Walking through an antibody Fv against a helix-hairpin-helix protein

The target is the helix-hairpin-helix domain-containing protein from Microvirga aerilata, possibly one domain of it.

Target sequence: MTGTVTPQASLADAKPLAAAETSLVDLNTASFAQLNSLKGAGALGRAIIKGRPYASVDDLMRKKVLRRTAFEKIKDQVTVR

Starting antibody Fv, heavy chain (HC) and light chain (LC), each numbered sequentially: VH: EVQLQESGAELMKPGASVKISCKATGYTFTDYSMEWIKQRPGHSLEWIGEIDTDSGKAYYNEKVKGKVTFTADASSNTAYMQLSSLTSEDSAVYYCARLHGLDYYWGQGTTLTVSS VL: DIELTQSPATLSVTPGDSVSLSCRASQSVGSYLHWYQQKSHESPRLLIKYASTLESGIPSRFSGSGSGTDFTLSINSVETEDFGVYFCQQLLSEVYTFGGGTKLDIK

Modelled complex:
Amino acid sequence: MTGTVTPQASLADAKPLAAAETSLVDLNTASFAQLNSLKGAGALGRAIIKGRPYASVDDLMRKKVLRRTAFEKIKDQVTVR
Amino acid sequence: EVQLQESGAELMKPGASVKISCKATGYTFTDYSMEWIKQRPGHSLEWIGEIDTDSGKAYYNEKVKGKVTFTADASSNTAYMQLSSLTSEDSAVYYCARLHGLDYYWGQGTTLTVSS
Amino acid sequence: DIELTQSPATLSVTPGDSVSLSCRASQSVGSYLHWYQQKSHESPRLLIKYASTLESGIPSRFSGSGSGTDFTLSINSVETEDFGVYFCQQLLSEVYTFGGGTKLDIK
């Protein structure tokens, strides 16, 4: 299910596209609060900030900032830029 | 249902150490960090820090560095907070809490009394 | 640390009154502010998240407003079960901080 829907299926279409696809979270510049809002895993903001800077999303694993389970849950929500 | 069950009340003398436990049930323990929060009588809540229950990495409020140590045991779904060199300033209720995700959960609190 | 100043410290009311509780942050926290209720001898209960989103299971007489530095928790027609202490919490910064609390007492 594409998150919470207020009244109908066409709403799910608009909401996920507008929110999810245009707002990837930058690992190097996102605020603590934004990093803690990543879906599917616990509060990761402190771990991610402590591991800065990142050259790539894969650096989360290479630098042992996250374990694989957390990484797999959030890897598609983040970017490096 | 999610439950955070803390260990029982403690009466301690100054200078001692104590270890408070927080057993989690009803969710995957390693998916969420565990927060620790202090409340002295008549005072507000004070964030002590958190532990990443998956990696075991702990993050502390600067005000409590050297006072507290967090650990977690994934095999027993239990987080721990150890307080050392106890003084009367450590007398408080201590909560464990899961403060992330759709729902927030708090332990029932562990009352620590430090008196000579 | 971001300081949160709550006012008033104590508010004495009669059931049925409507009240507003203030939380002011020392610097902008955007909408990253939660409100909790704590009754005597109980752990805190989340009421409002992200300044204005009512938590599931919380009566609709509770509402939150504000952004940046000034936040308000409103209780329409206070009921006897609402007496207790109310705290705001910011979650913008890595060091979570709470306000000093407002005690809501029966008059």

Every structure here is modelled, and every effect on binding is a computed interface score, not a laboratory measurement.

The first variant, HC Y59D/LC L92T, is made on the starting antibody, which serves as the first working design. HC Tyr59, in CDR-H2, lies against target Arg46, while LC Leu92, in CDR-L3, only grazes Phe32 and Ala33. Predicted binding is greatly reduced, so the working design stands. Neither new residue settles into a dependable modelled position. Losing the aromatic surface beside Arg46 may contribute, but the two mutations cannot be separated.

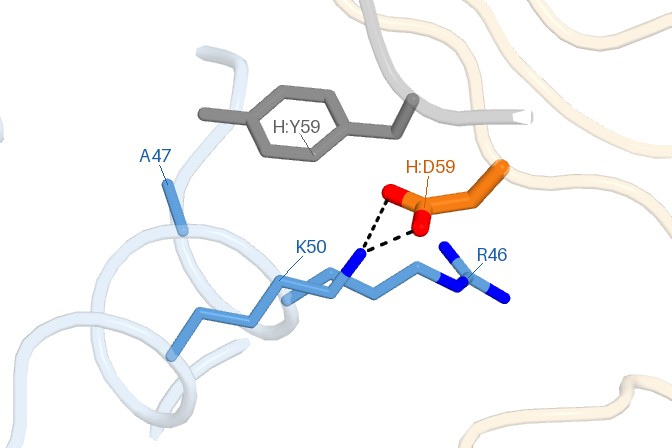
HC Y59D beside target residues Arg46, Ala47 and Lys50, with the old side chain in gray, the new one in orange and the target in blue. Dashes in these pictures mark polar contacts in a single prediction; a bond that most other predictions lack is treated as absent in the text.

Next comes LC E94L. Glu94, in CDR-L3, rests on target Phe32, and its backbone hydrogen-bonds to Arg46. The mutation is predicted to be strongly deleterious, and the working design is kept. The model gives Leu94 no reliable placement. Leucine is similar in size to glutamate but carries no negative charge, which probably matters this close to a target arginine.

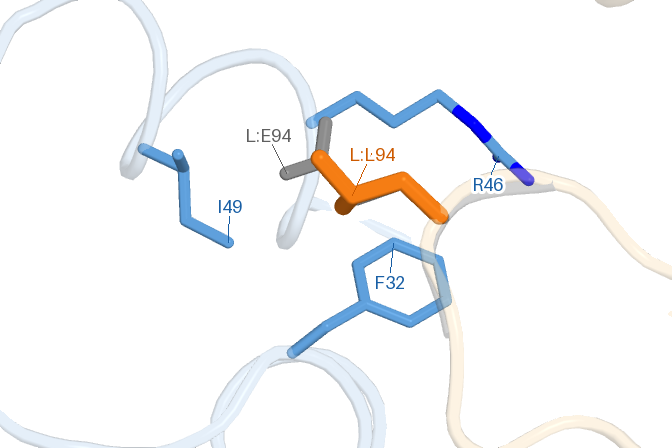
LC E94L near target Phe32, Arg46 and Ile49, with the variant laid onto the earlier design's pose.

HC D54Y changes another CDR-H2 position. Asp54 forms a salt bridge with target Arg67, touches it and hydrogen-bonds to it through the backbone, and also hydrogen-bonds to Thr69. The variant is a better predicted binder and becomes the working design. The pose shifts, and Tyr54 now covers Val65, Leu66 and Arg67. Nearby, HC Thr30 gains a hydrogen bond to Arg67, and HC Asp31 gains one to Thr69. A likely reason is that a large aromatic side chain covers this mixed greasy and charged patch better than a small acid.

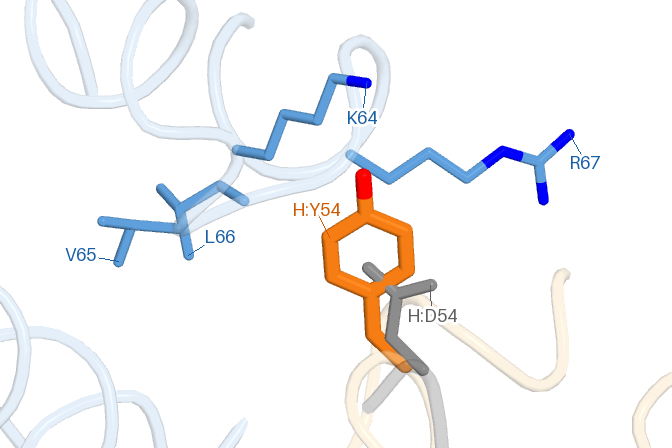
HC D54Y at target Lys64, Val65, Leu66 and Arg67, with the old binder laid onto the new pose.

The variant HC G101R/LC E94D pairs a CDR-H3 mutation with one in CDR-L3. HC Gly101 shares a backbone-to-backbone hydrogen bond with target Ala41; LC Glu94 still holds its contacts with Phe32 and Arg46. Computed binding drops sharply, and the working design is unchanged. LC Asp94 keeps the contacts of its predecessor. HC Arg101 hydrogen-bonds to the backbone of Ser37 and also touches Lys39, where two positive charges would tend to repel. That may explain part of the loss, though the pair leaves the blame unassigned.

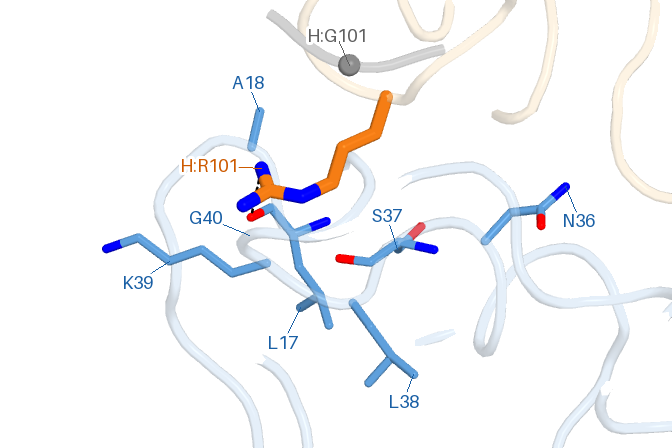
HC G101R near target Ser37, Leu38, Lys39 and Gly40, with the old binder laid onto the new pose.

LC L92V trims the CDR-L3 residue that lightly touches target Phe32 and Ala33. It is a much poorer predicted binder, so the working design remains. Val92 makes the same slight contacts. Elsewhere, HC Tyr32 loses a hydrogen bond to Lys73, while HC Thr30 and Asp31 gain contacts with Arg67 and Gly42. These modest changes do not account for so large a drop.

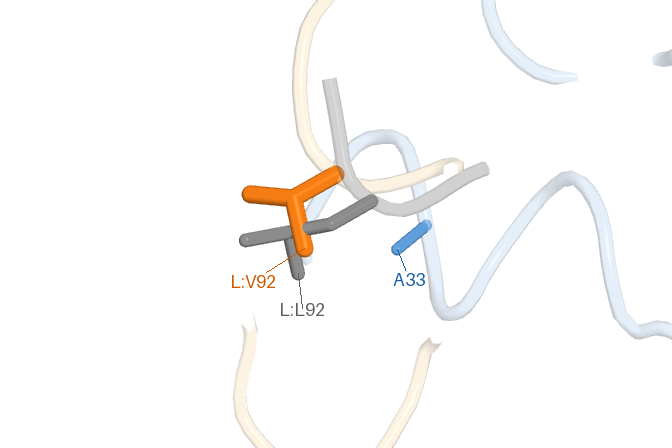
LC L92V beside target Ala33.

In LC Y50V/Y96F, both mutations fall on light-chain tyrosines. Tyr50, in CDR-L2, touches and hydrogen-bonds to target Ser37; Tyr96, in CDR-L3, lies on Phe32 and hydrogen-bonds to Asn36. Predicted binding is essentially unchanged, and the working design is retained. Val50 has no lasting contact with the target, whereas Phe96 stays on Phe32, and HC Leu102 now reaches Ser37. Phenylalanine keeps the aromatic ring and loses only the hydroxyl, which may be why the pair is tolerated, although opposing effects could also cancel.

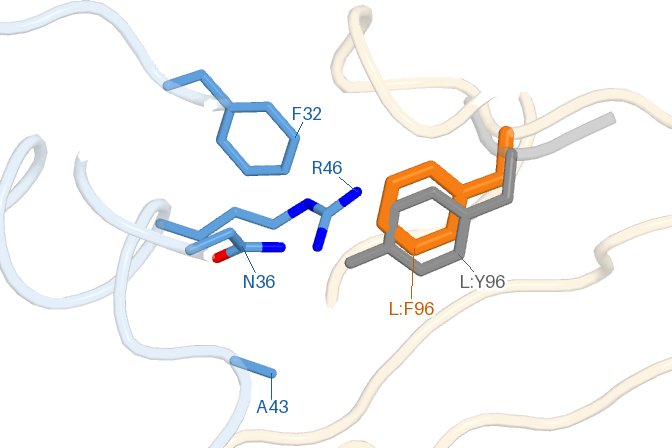
LC Y96F near target Phe32, Asn36, Ala43 and Arg46.

HC D31Y/H100W alters CDR-H1 and CDR-H3 together. Asp31 forms a salt bridge with target Lys73, hydrogen-bonds to Thr69 and touches Ala70; His100 sits against Gly42 and Ala43. The result is a large predicted loss, and the working design carries on. Neither Tyr31 nor Trp100 is placed with confidence. Tyrosine cannot supply the negative charge that faced Lys73, and tryptophan is much bulkier than histidine; either could be responsible.

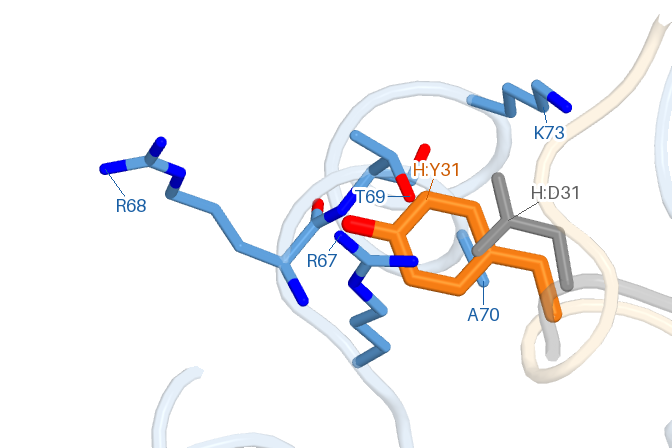
HC D31Y near target Arg67, Thr69, Ala70 and Lys73, with the variant laid onto the earlier design's pose.

HC K57Y acts at the edge of CDR-H2, where Lys57 makes only slight contact with target Lys50. Computed binding goes up, and this variant becomes the working design. Tyr57 lies against Lys50, and HC Leu102 also reaches Lys39. The swap removes one of two neighboring positive charges and offers an aromatic surface to the remaining lysine, a plausible source of the gain.

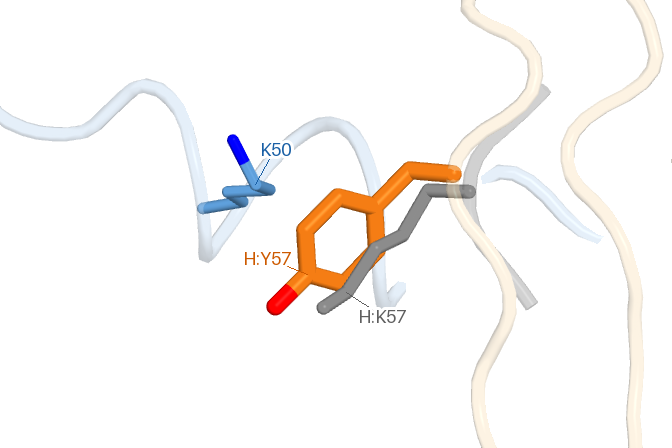
HC K57Y beside target Lys50.

HC Y57H/L99D starts from that new tyrosine, which rests on target Lys50, and from Leu99 in CDR-H3, whose backbone hydrogen-bonds to the backbone of Ala43. Together the mutations are predicted to be beneficial, and the variant is the new working design. His57 still covers Lys50. Asp99 touches Gly42 and Ala43, and its side chain hydrogen-bonds to the Ala43 backbone. Meanwhile, HC Asp31 gives up its contacts with Thr69 and Ala70 and its salt bridge with Lys73. The polar side chain of Asp99 may suit the exposed backbone here, but the gain belongs to the pair.

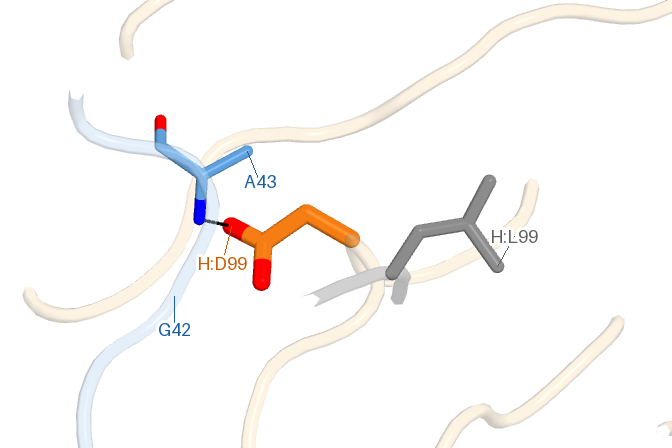
HC L99D beside target Gly42 and Ala43.

HC G101W places the largest natural side chain where Gly101 lightly touches target Ala41 and Gly42. The variant is a far poorer predicted binder, and the working design stays in place. Trp101 makes only glancing contact with Asn36 and Ser37. HC Tyr32 loses its hydrogen bond to Lys73, and LC Tyr50 comes away from Ser37. The added bulk probably disturbs its surroundings without finding a good surface of its own.

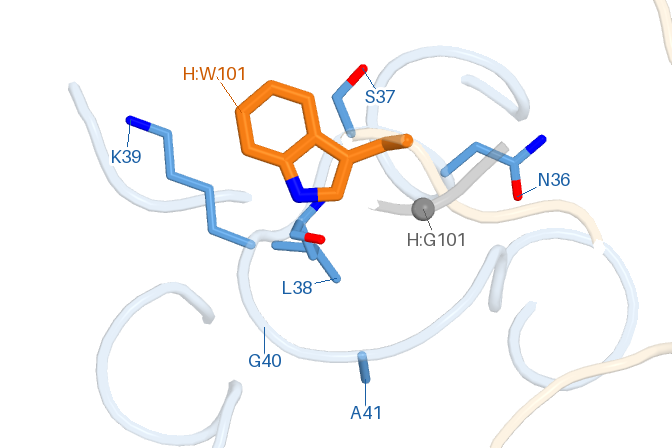
HC G101W near target Asn36, Ser37, Lys39 and Ala41, with the old binder laid onto the new pose.

HC Y54N replaces the CDR-H2 tyrosine that covers target Val65, Leu66 and Arg67. Predicted binding is reduced by a wide margin, leaving the working design as it was. Asn54 hydrogen-bonds to Arg67 and to the backbone of Val65, but HC Asp31 loses its salt bridge with Arg67. The new polar contacts seem not to repay the lost aromatic surface.

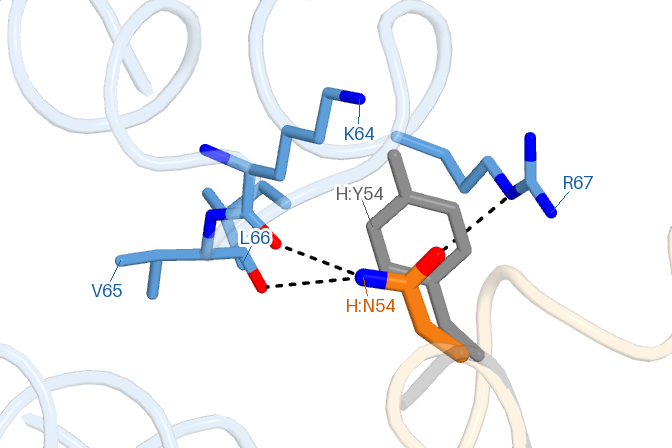
HC Y54N near target Lys64, Val65, Leu66 and Arg67.

HC D99E/LC Y96A changes both CDR3 loops. HC Asp99 contacts target Gly42 and Ala43 and bonds to the Ala43 backbone; LC Tyr96 lies on Phe32 and hydrogen-bonds to Asn36 and Arg46. Computed binding goes down steeply, and the working design persists. The pose shifts: Glu99 merely skims Asn36, Gly42 and Ala43, and Ala96 no longer reaches the target. The longer acid and the missing ring are both plausible causes, and this variant cannot tell them apart.

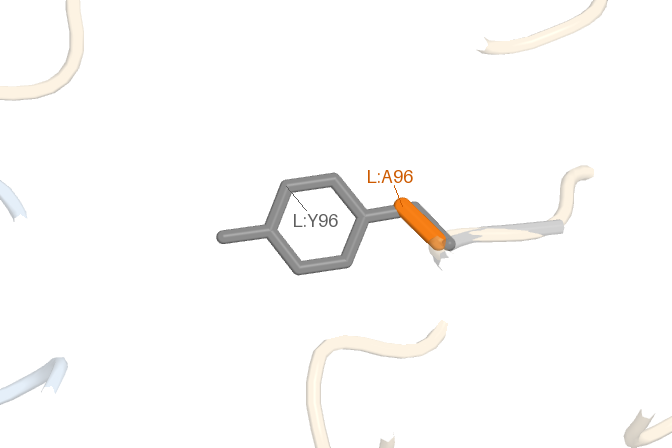
LC Y96A with the old binder laid onto the new pose; no target residue is close enough to be drawn.

HC E50W concerns the CDR-H2 glutamate that touches target Arg46 and forms a salt bridge with it. The mutation is predicted to be highly deleterious, so the working design does not change. Trp50 still covers Arg46, and HC Glu35 picks up a salt bridge to the same arginine. Even so, exchanging an acid for a large neutral side chain appears costly here.

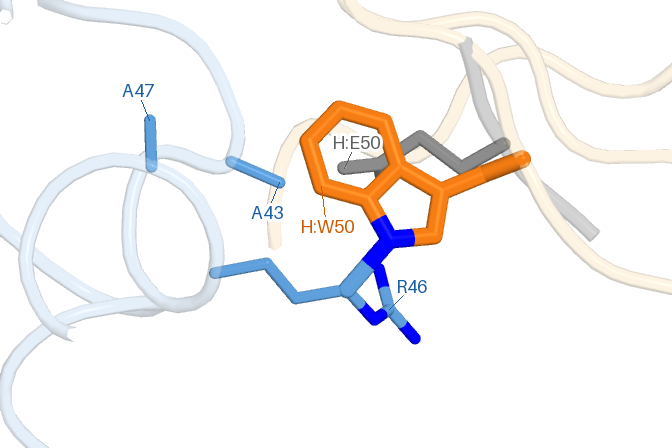
HC E50W near target Ala43, Arg46 and Ala47.

With HC Y54E, an acid takes the place of the tyrosine that spans target Val65, Leu66 and Arg67. A large predicted loss follows, and the working design is kept. Glu54 forms a salt bridge with Arg67 but no longer covers Val65 or Leu66, and HC Tyr32 loses its hydrogen bond to Lys73. Charge pairing alone seems a poor substitute for the ring's broad contact.

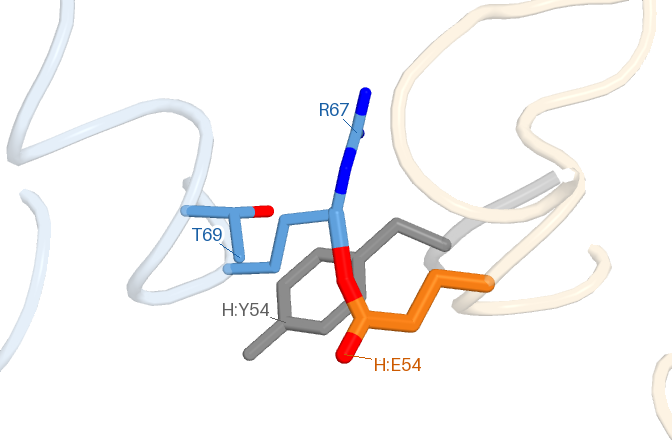
HC Y54E near target Arg67 and Thr69, with the old binder laid onto the new pose.

HC Y54N/G101W combines mutations in CDR-H2 and CDR-H3. Tyr54 covers target Val65, Leu66 and Arg67, and Gly101 brushes Ala41 and Gly42. The variant is a much weaker predicted binder, and the working design holds. Asn54 hydrogen-bonds to the backbones of Lys64 and Val65, while Trp101 spreads along Ser37 to Ala41. More contact at position 101 does not offset the pair's overall cost, perhaps because the tyrosine's ring is gone.

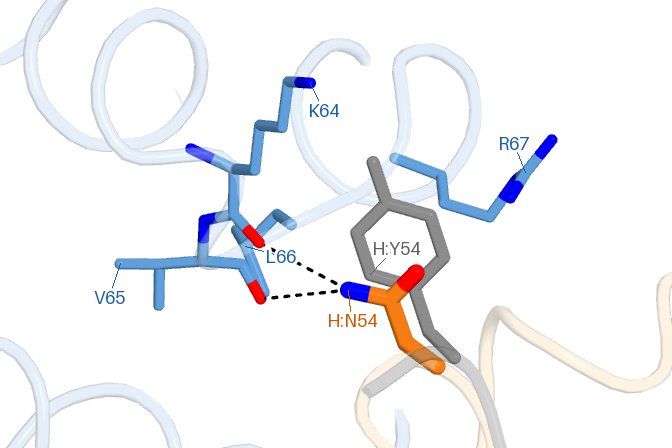
HC Y54N, from the double variant, near target Lys64, Val65, Leu66 and Arg67.

HC Y54D puts aspartate at the position where tyrosine contacts target Val65, Leu66 and Arg67. Predicted binding falls far below that of the working design, which is retained. Asp54, the residue found in the starting antibody, again pairs with Arg67, but HC Asp31 loses its own salt bridge to that arginine. The small acid leaves Val65 and Leu66 uncovered, a likely part of the penalty.

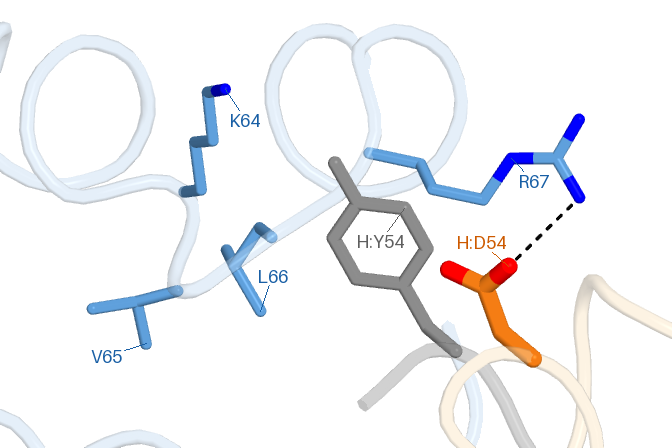
HC Y54D near target Lys64, Val65, Leu66 and Arg67.

HC D99T/LC Y96L again involves the two CDR3 loops, with HC Asp99 at target Gly42 and Ala43 and LC Tyr96 at Phe32, Asn36 and Arg46. The pair is predicted to be severely deleterious, and the working design survives. Neither Thr99 nor Leu96 keeps a stable contact. New contacts elsewhere, including an HC Asp31 salt bridge with Lys73, do not compensate. Loss of the acid and loss of the aromatic ring may both matter.

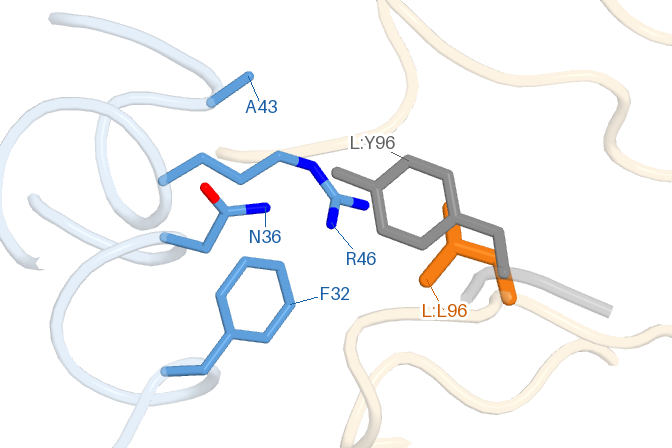
LC Y96L near target Phe32, Asn36, Ala43 and Arg46.

HC Y54N/LC L92A joins the CDR-H2 tyrosine over target Val65, Leu66 and Arg67 with the CDR-L3 leucine that skims Phe32 and Ala33. It is a poorer predicted binder, by a plain margin, and the working design is not replaced. Asn54 touches only Arg67, Ala92 keeps the slight contacts of leucine, and HC Tyr32 loses its hydrogen bond to Lys73. The shrunken contact at position 54 fits the loss, though the pair does not isolate it.

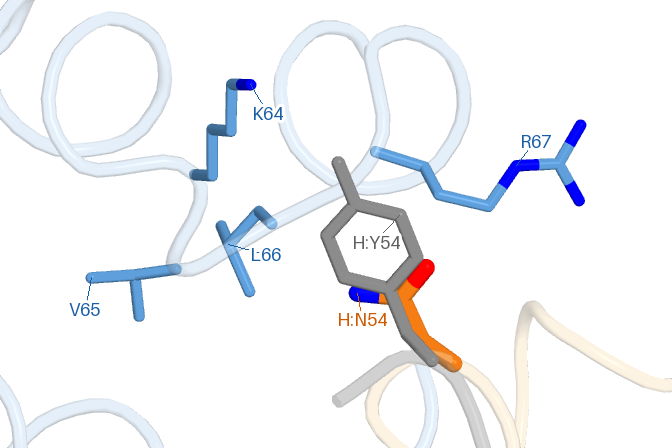
HC Y54N, from the double variant, near target Lys64, Val65, Leu66 and Arg67.

The overall best is therefore the variant carrying HC D54Y, K57H and L99D relative to the start, with a large predicted gain over it: VH: EVQLQESGAELMKPGASVKISCKATGYTFTDYSMEWIKQRPGHSLEWIGEIDTYSGHAYYNEKVKGKVTFTADASSNTAYMQLSSLTSEDSAVYYCARDHGLDYYWGQGTTLTVSS VL: DIELTQSPATLSVTPGDSVSLSCRASQSVGSYLHWYQQKSHESPRLLIKYASTLESGIPSRFSGSGSGTDFTLSINSVETEDFGVYFCQQLLSEVYTFGGGTKLDIK

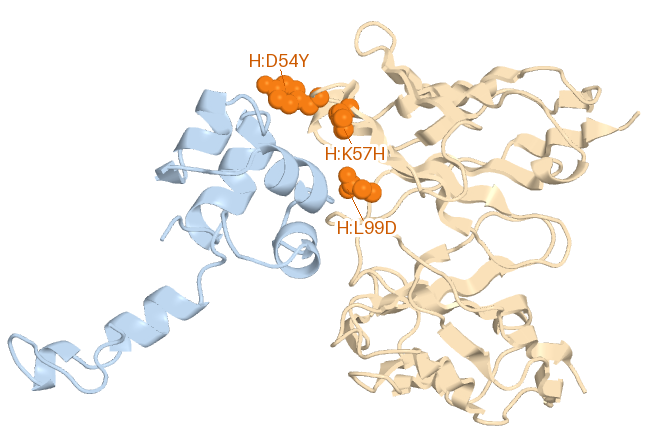
The whole final complex, with the target in pale blue, the binder in pale orange and the side chains that differ from the start as orange spheres.

What this target wants, as far as the predictions go, is a mix of acids and aromatic rings set against a basic surface. At HC 54 they favor tyrosine over Val65, Leu66 and Arg67; asparagine, glutamate and aspartate each fall well short on their own. At HC 57 they favor an aromatic side chain over Lys50 rather than another positive charge, with histidine supported only alongside L99D. HC Glu50 and LC Glu94, both near Arg46, are best kept: tryptophan at the first and leucine at the second each cost much.

Aspartate at HC 99 suits the Gly42 and Ala43 backbone, and an aromatic ring at LC 96 suits Phe32, but the evidence for both comes from paired mutations. The same doubt covers keeping HC Tyr59, Asp31 and His100. The predictions also favor leaving HC Gly101 small, since tryptophan there fails alone, and keeping LC Leu92, since even valine is costly for reasons the contacts do not show. Above all, they advise against trading broad aromatic contact at HC 54 for a salt bridge or a few hydrogen bonds.